# Design review: a helical minibinder against a bacterial mRNA interferase

The starting design was a 69-residue minibinder that laid its first two helices against a bacterial mRNA interferase.

Target sequence: MSLARGTVVLVDLEPTRGHEQQGTRPCVVVSDAAVNSNQRFPLIAVVPVTGTPAPGALYPALAPGASGLSKPSTALVDQVRSIDKQRIRRRYGQVSAAELEAIDNGLCLYLGLDPDP

Starting design: MTRREIRAFKKIARLHAAAGSPEERELVAAHMRRSLEKYRASERQRAIARQIEATTSKAEIERLLARFR

In silico complex, binder last:
């Protein structure tokens, strides 16, 4: 299964305790497609999404619609994390190219990397 | 600075207007200064960057970036 950067997936981010539900939430895939598609790499990197508005370069806005998000949402770039692919519950659509660029700029800011020109 | 380096710097500097807190703004300022050092920016370019750091106005930042060359 190939997951492009910018794909929105539903992820179980918290451990369950027995049969209890844990927080699942949309996340944006940000690891490279070659990593995402290679079964020798069990982990991918994702940026969690929240419905709570927050201003800031680390908190790009994400529109509902083609992404599969049901409402205006916010990417939480400073919460980028590695997850096992087995945590993916569902696959939705893609954020826009502009939205992915905003996430990339936020990642570069957060990680101390320069953006591509 | 090359044209490509100027474009990369401008992407960083535009985050100053997008910053949502004083802490995030300082993070951007530090990133801008590191980029200027890396690309060996001129004193004129550094002076413009200091003016960008001093404002929260998106319009003023875009005006300053238009002069950054």
């Amino acid at each position: 299964m190939s997951l492009a950067r910018g794909t929105v997936v539903l992820v179980d981010l918290e451990p369950t305790r027995g049969h209890e539900q844990q927080g699942t939430r949309p996340c944006v895939v940000v690891s490279d497609a070659a990593v995402n598609s290679n079964q020798r790499f069990p982990l991918i990197a994702v940026v969690p999404v929240t419905g709570t508005p927050a201003p800031g370069a680390l908190y790009p806005a994400l529109a509902p619609g083609a992404s599969g998000l049901s409402k205006p949402s916010t990417a939480l770039v400073d919460q980028v994390r590695s997850i096992d692919k087995q945590r993916i519950r569902r696959r939705y659509g893609q954020v826009s190219a502009a939205e992915l660029e905003a996430i990339d700029n936020g990642l570069c800011l957060y990680l101390g990397l320069d953006p591509d020109p | 600075m090359t044209r490509r380096e100027i474009r990369a710097f401008k992407k960083i500097a535009r985050l100053h207007a997008a910053a949502g807190s004083p802490e995030e703004r300082e993070l951007v300022a530090a990133h801008m200064r590191r980029s200027l050092e890396k690309y060996r920016a001129s004193e004129r370019q550094r002076a413009i960057a200091r003016q960008i750091e001093a404002t929260t106005s998106k319009a003023e930042i875009e005006r300053l970036l238009a002069r950054f060359r």

All structures and effects on binding described here were computed from a model of the interface, and none was measured.

At the center, binder L15, L27, V28 and H31 gathered around L109 on a target helix. On one side, binder A18 and E24 met the target loop running from P55 to Y59. On the other, the target's C-terminal tail, D114 to P117, lay against binder R4, R7, K11, I12, K38 and Y39. Each mutant was compared with the baseline, the best design up to that point.

## E24L

Binder E24, in helix 2, rested against target G56 and A57 and hydrogen-bonded to the backbone of A57 and L58. Leucine was predicted to be strongly deleterious. The binder could no longer be placed reliably, probably because leucine cannot accept the hydrogen bonds that tied the carboxylate to this loop.

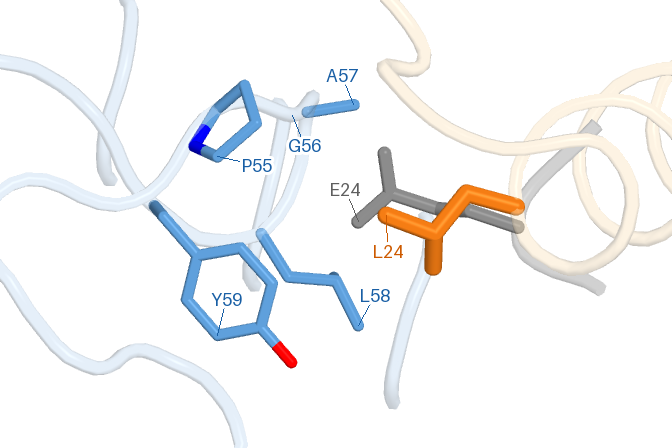
E24L beside target P55 to Y59, with the old side chain in gray, the new one in orange and target residues in blue. These views use one predicted model apiece and draw its polar contacts as dashes; the description keeps to bonds found in a majority of the models.

## A19W

Binder A19, in the loop after helix 1, only grazed target G56 and A57. The calculation disfavored tryptophan here. The indole merely brushed target P55, so it appeared to add bulk without finding a surface to bury against.

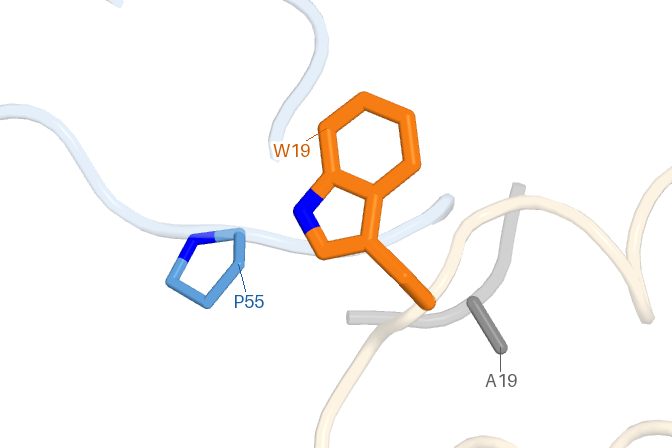
A19W near target P55, with the old binder laid onto the new pose.

## L15Y and L27V

Binder L15, in helix 1, touched target A57, N105 and L109, while L27 reached the same L109 from helix 2. Together the changes were predicted to weaken binding greatly, and no dependable pose emerged. Tyrosine may have crowded the hydrophobic center while the shorter valine withdrew from it, but their effects were not separated.

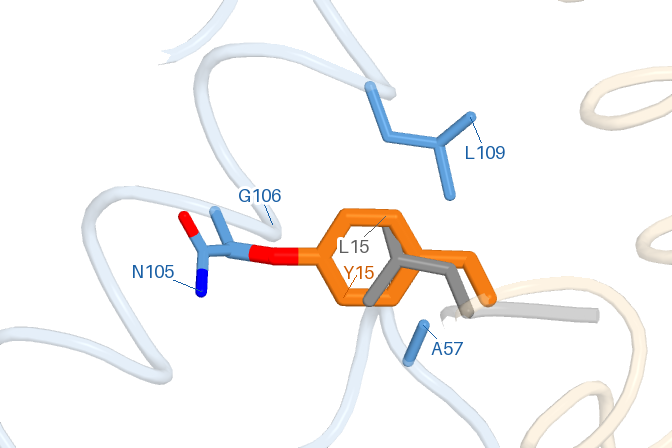
L15Y with target A57, N105, G106 and L109.

## A18V and R40G

Binder A18, at the end of helix 1, touched target A57 and shared a backbone hydrogen bond with it. R40, in a binder loop, had no lasting target contact. This pair was predicted to be beneficial and became the baseline.

V18 kept both interactions, G40 stayed clear of the target, and binder E24 gained contact with target Y59. Valine may have fitted the target loop more closely, or glycine may have eased the turn after helix 2. Neither could be credited alone.

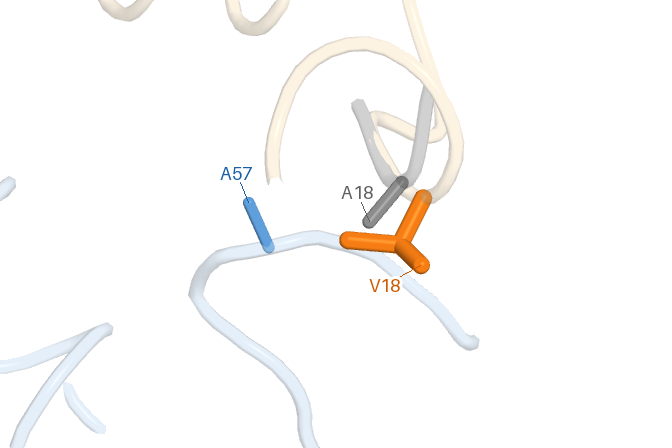
A18V beside target A57.

## K11Q and H31Q

Binder K11, in helix 1, formed a salt bridge with target E101, lay along P115 and D116, and hydrogen-bonded to the D116 backbone. Binder H31, in helix 2, touched target L109 and G112 and bonded to the L113 backbone. The two glutamines were heavily disfavored by the calculation.

Q11 bonded to target N105 and still touched P115, but lost E101 and D116. Q31 lost only target G112. Binder R7 also left target P117, and binder Y39 lost its bond to D114, suggesting a looser hold on the whole tail.

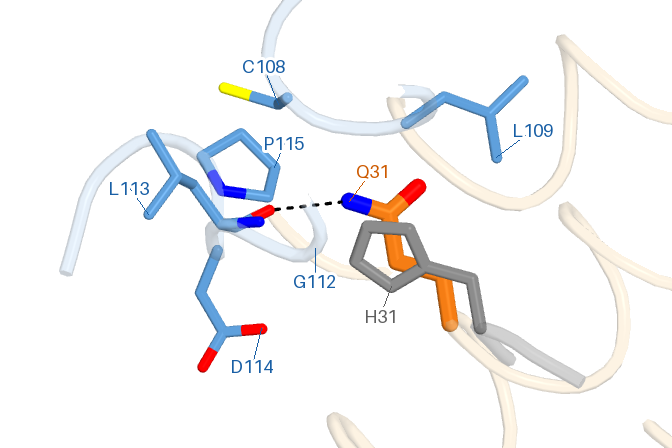
H31Q with target C108, L109 and G112 to P115.

## V18Y

Binder V18 sat against target A57, with their backbones hydrogen-bonded. A large loss of binding was predicted for tyrosine. Y18 retained both interactions, and only the contact between binder E24 and target Y59 disappeared, so the contacts did little to explain the size of the penalty.

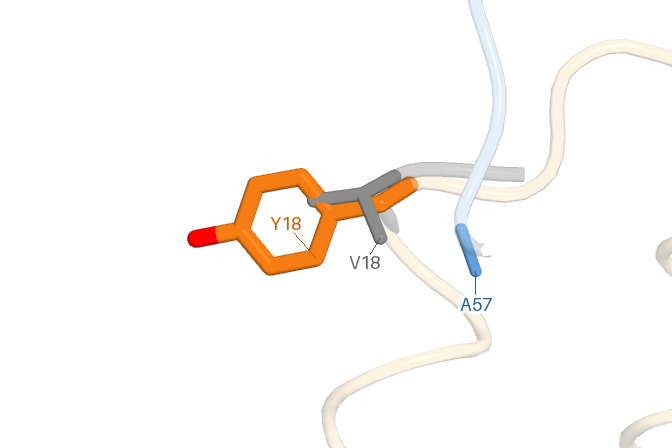
V18Y beside target A57.

## R4M and I12Y

In helix 1, binder R4 leaned on target P117 and binder I12 on P115. This mutant was predicted to be highly deleterious, and its placement on the target was uncertain. The tyrosine ring may have been too large for the space beside target P115, although R4M could also have contributed.

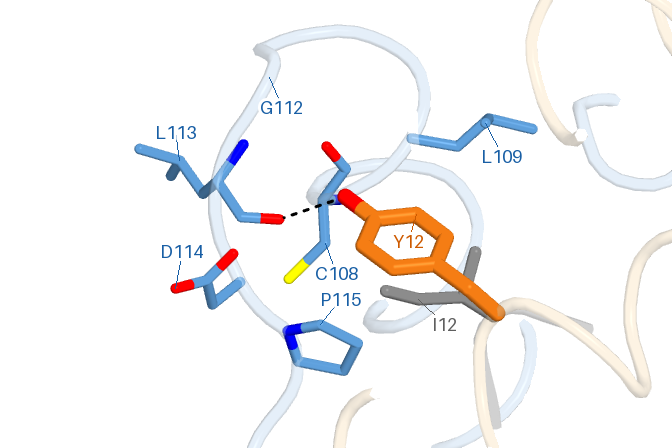
I12Y with target C108, L109 and G112 to P115.

## K11G

Binder K11 linked E101 on the target helix to P115 and D116 in the tail. Removing its side chain was predicted to weaken binding sharply. Glycine kept only a faint contact with target P115. This single change suggested that lysine's reach and charge mattered, though glycine may also have destabilized helix 1.

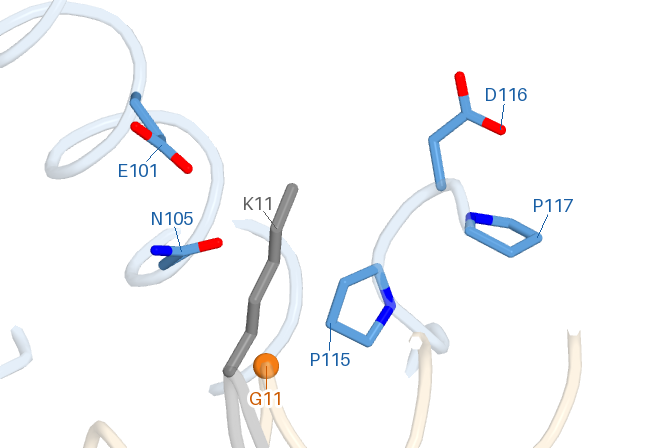
K11G with target E101, N105 and P115 to P117.

## K11Q and L15M

Binder K11 held target E101 and the tail, while L15, a helical turn away, met target A57, N105 and L109. The combination was disfavored by the calculation.

Q11 again traded the salt bridge for a hydrogen bond to target N105, M15 lost target L109, and binder R4 left target P117. A neutral amide probably could not replace the charge. The penalty was milder than for K11Q with H31Q, implying that the accompanying change also mattered.

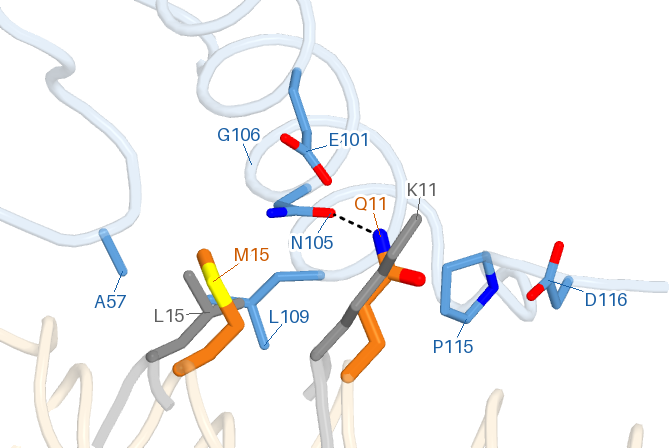
K11Q and L15M with target residues including A57, E101, N105, L109 and P115.

## S35F

Binder S35, in helix 2, made no persistent contact with the target. Phenylalanine was predicted to strengthen binding, and it joined A18V and R40G in the baseline.

The ring settled against target D114, as did binder Y39. Binder A8 now touched target P115, and binder K11 added a hydrogen bond to the P117 backbone. The larger side chain probably supplied a surface that serine lacked, helping to seat the tail while D114 kept its polar partners.

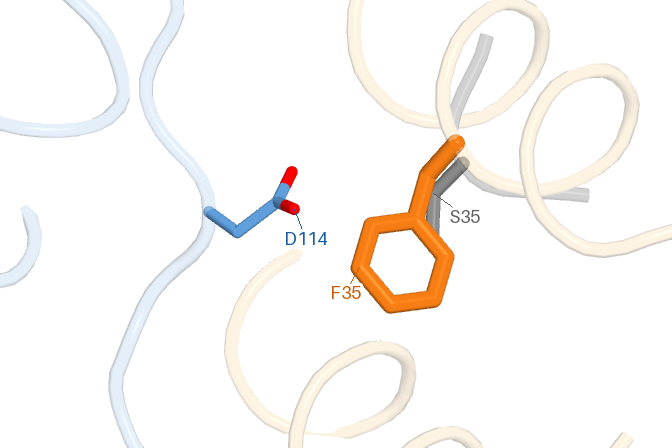
S35F beside target D114.

## R46K

Binder R46 lay in helix 3, away from the interface. The change to lysine was predicted to be neutral and was not carried forward. K46 likewise made no steady contact, as expected for an exchange that preserved charge outside the binding face.

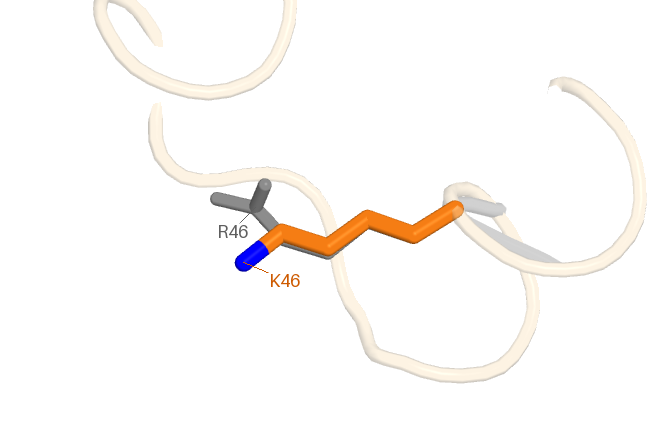
R46K, with no target residue close enough to be drawn.

## G20F and F35H

Binder loop residue G20 skimmed target P55, G56 and A57, and binder F35 lay against D114. The calculation strongly disfavored this pair.

F20 rested on target P55, H35 hydrogen-bonded to target D114, and binder K11 gained packing against P117, while binder E24 lost target Y59. The new contacts may have been outweighed by losing glycine's flexibility, phenylalanine's nonpolar surface, or both.

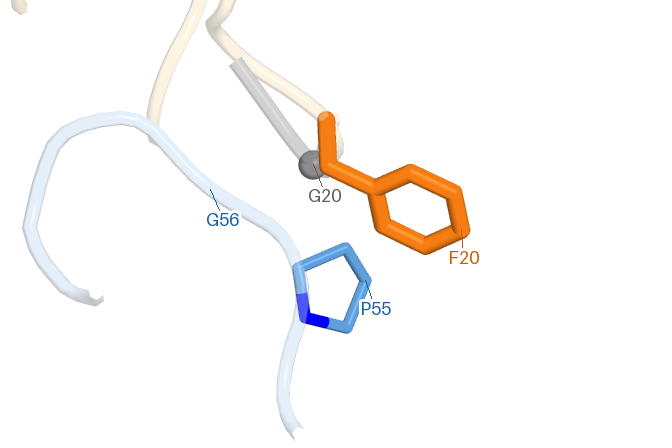
G20F beside target P55 and G56.

## A19V

Binder A19 was in marginal contact with target G56 and A57. Valine left predicted binding about the same, so the baseline kept alanine. V19 touched the same residues just as lightly. Binder E24 lost target Y59 here too, which suggested that this contact was not decisive by itself.

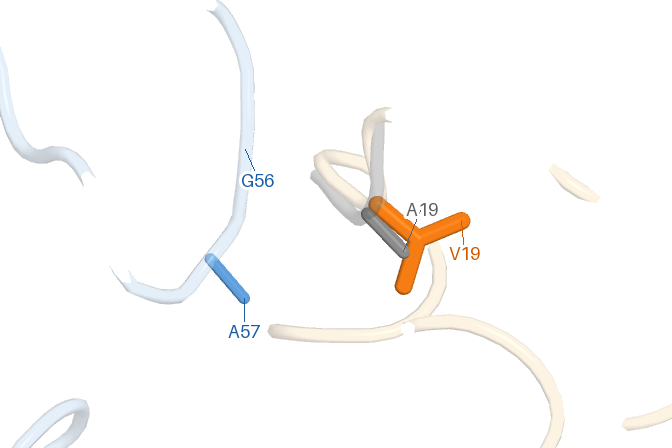
A19V beside target G56 and A57.

## V18G and Y39K

In this baseline, binder V18 only brushed target G56 and A57, while Y39, in helix 2, lay against target D114 and hydrogen-bonded to it. Changing both was predicted to be severely deleterious.

K39 formed a salt bridge with target D114, and G18 remained peripheral. However, binder A8, L15 and E24 lost target P115, N105 and Y59, respectively. Glycine may have frayed helix 1, or lysine may have supported the tail less well than a ring.

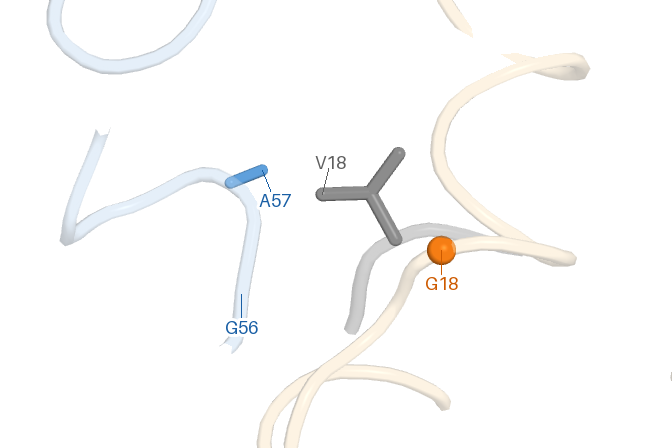
V18G beside target G56 and A57.

## H31M

Binder H31 combined contact with target L109 and G112 with a hydrogen bond to the L113 backbone. Methionine was predicted to weaken binding substantially.

M31 touched target C108 and L109 but lost the bond, and binder A8, E24 and Y39 each lost some packing. Histidine probably helped position the start of the tail. Glutamine had kept the bond in the earlier double mutant, where K11Q obscured its own effect.

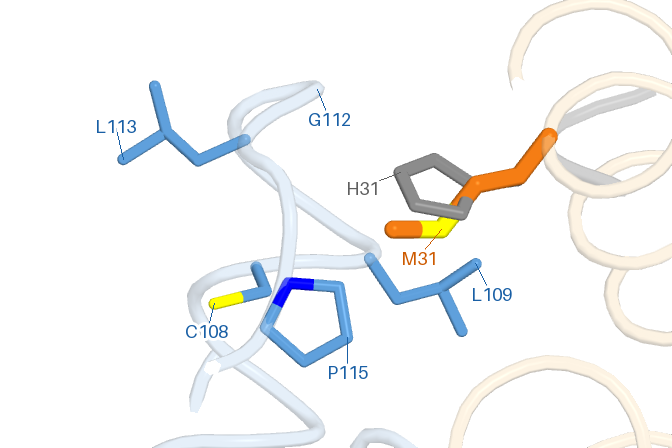
H31M with target C108, L109, G112, L113 and P115.

## R4V and I12L

Binder R4 and I12 contacted target P117 and P115, respectively. These changes were predicted to be deleterious. Both proline contacts survived, but binder H31 shifted from target L109 toward L113 and D114, and binder Y39 lost its packing against D114. Altered side-chain shapes may have reseated the tail, with neither change isolated as the cause.

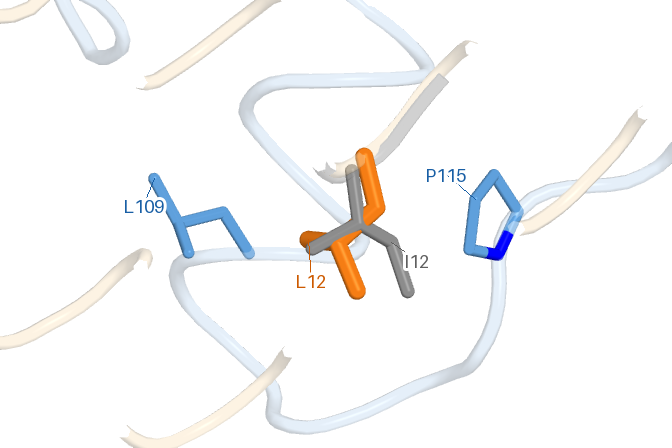
I12L with target L109 and P115.

## A19F

Binder A19 sat at the rim of the interface, just reaching target G56 and A57. Phenylalanine was strongly disfavored by the calculation.

F19 scarcely met target P55 and G56, binder V18 gained G56, and binder E24 lost Y59. Aromatic rings seemed to suit this position poorly, but the contacts did not explain why phenylalanine cost more than tryptophan had on an earlier baseline.

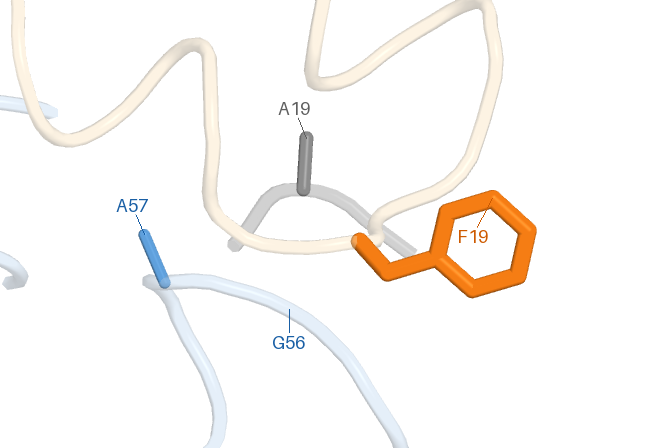
A19F beside target G56 and A57.

## L15R

Binder L15 nestled among target A57, N105 and L109. With arginine, predicted binding fell steeply. R15 made only glancing contacts, the salt bridge from binder K11 to target E101 broke, and binder A8 and E24 lost some packing, although H31 gained a bond to target D114. A long, charged side chain was probably a poor match for this largely nonpolar site.

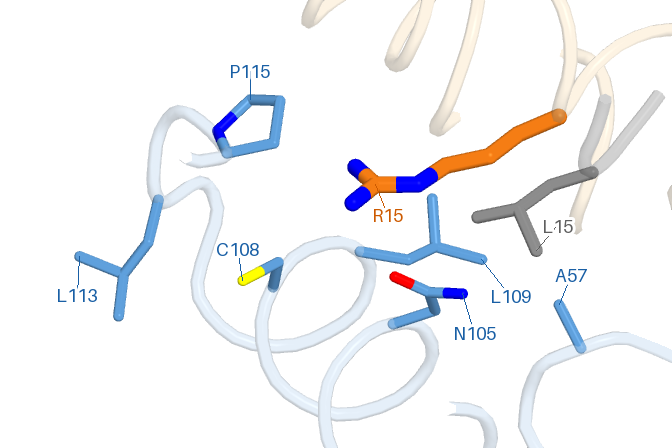
L15R with target A57, N105, C108, L109, L113 and P115.

## The final design: A18V, S35F and R40G

The best design carried A18V, S35F and R40G. It was predicted to bind far better than the starting design, and its interface was modelled with confidence.

Final sequence: MTRREIRAFKKIARLHAVAGSPEERELVAAHMRRFLEKYGASERQRAIARQIEATTSKAEIERLLARFR

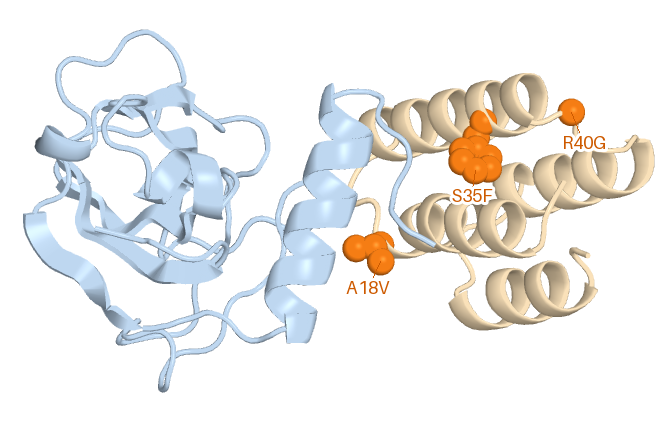
The whole final complex, with the target in pale blue, the binder in pale orange and side chains that differ from the start as orange spheres.

## What this target wants from a binder

The predictions favored an aliphatic center around target L109, supplied by binder L15, L27 and V28, with polar anchors on either side. Binder E24 offered a carboxylate to the backbone of target A57 and L58. Binder K11 provided a long, positive side chain spanning target E101 and the tail, and binder H31 combined packing with a hydrogen bond to the target L113 backbone.

Along the tail, the favored arrangement placed binder F35 and Y39 against target D114, with K38 supplying the opposite charge. Binder A8 and I12 met target P115, and binder R4 and R7 met P117. S35F was the only gain traced to a single change, since V18 and G40 were favored as a pair.

The calculations argued against aromatic rings at binder positions 18 and 19, arginine at 15, nonpolar replacements at 24 and 31, and loss of the lysine at 11. Tyrosine at 12 or 15 was also disfavored, though only in double mutants. Preserving the existing anchors while adding surface beside the tail was favored over trading them for new hydrogen bonds or salt bridges.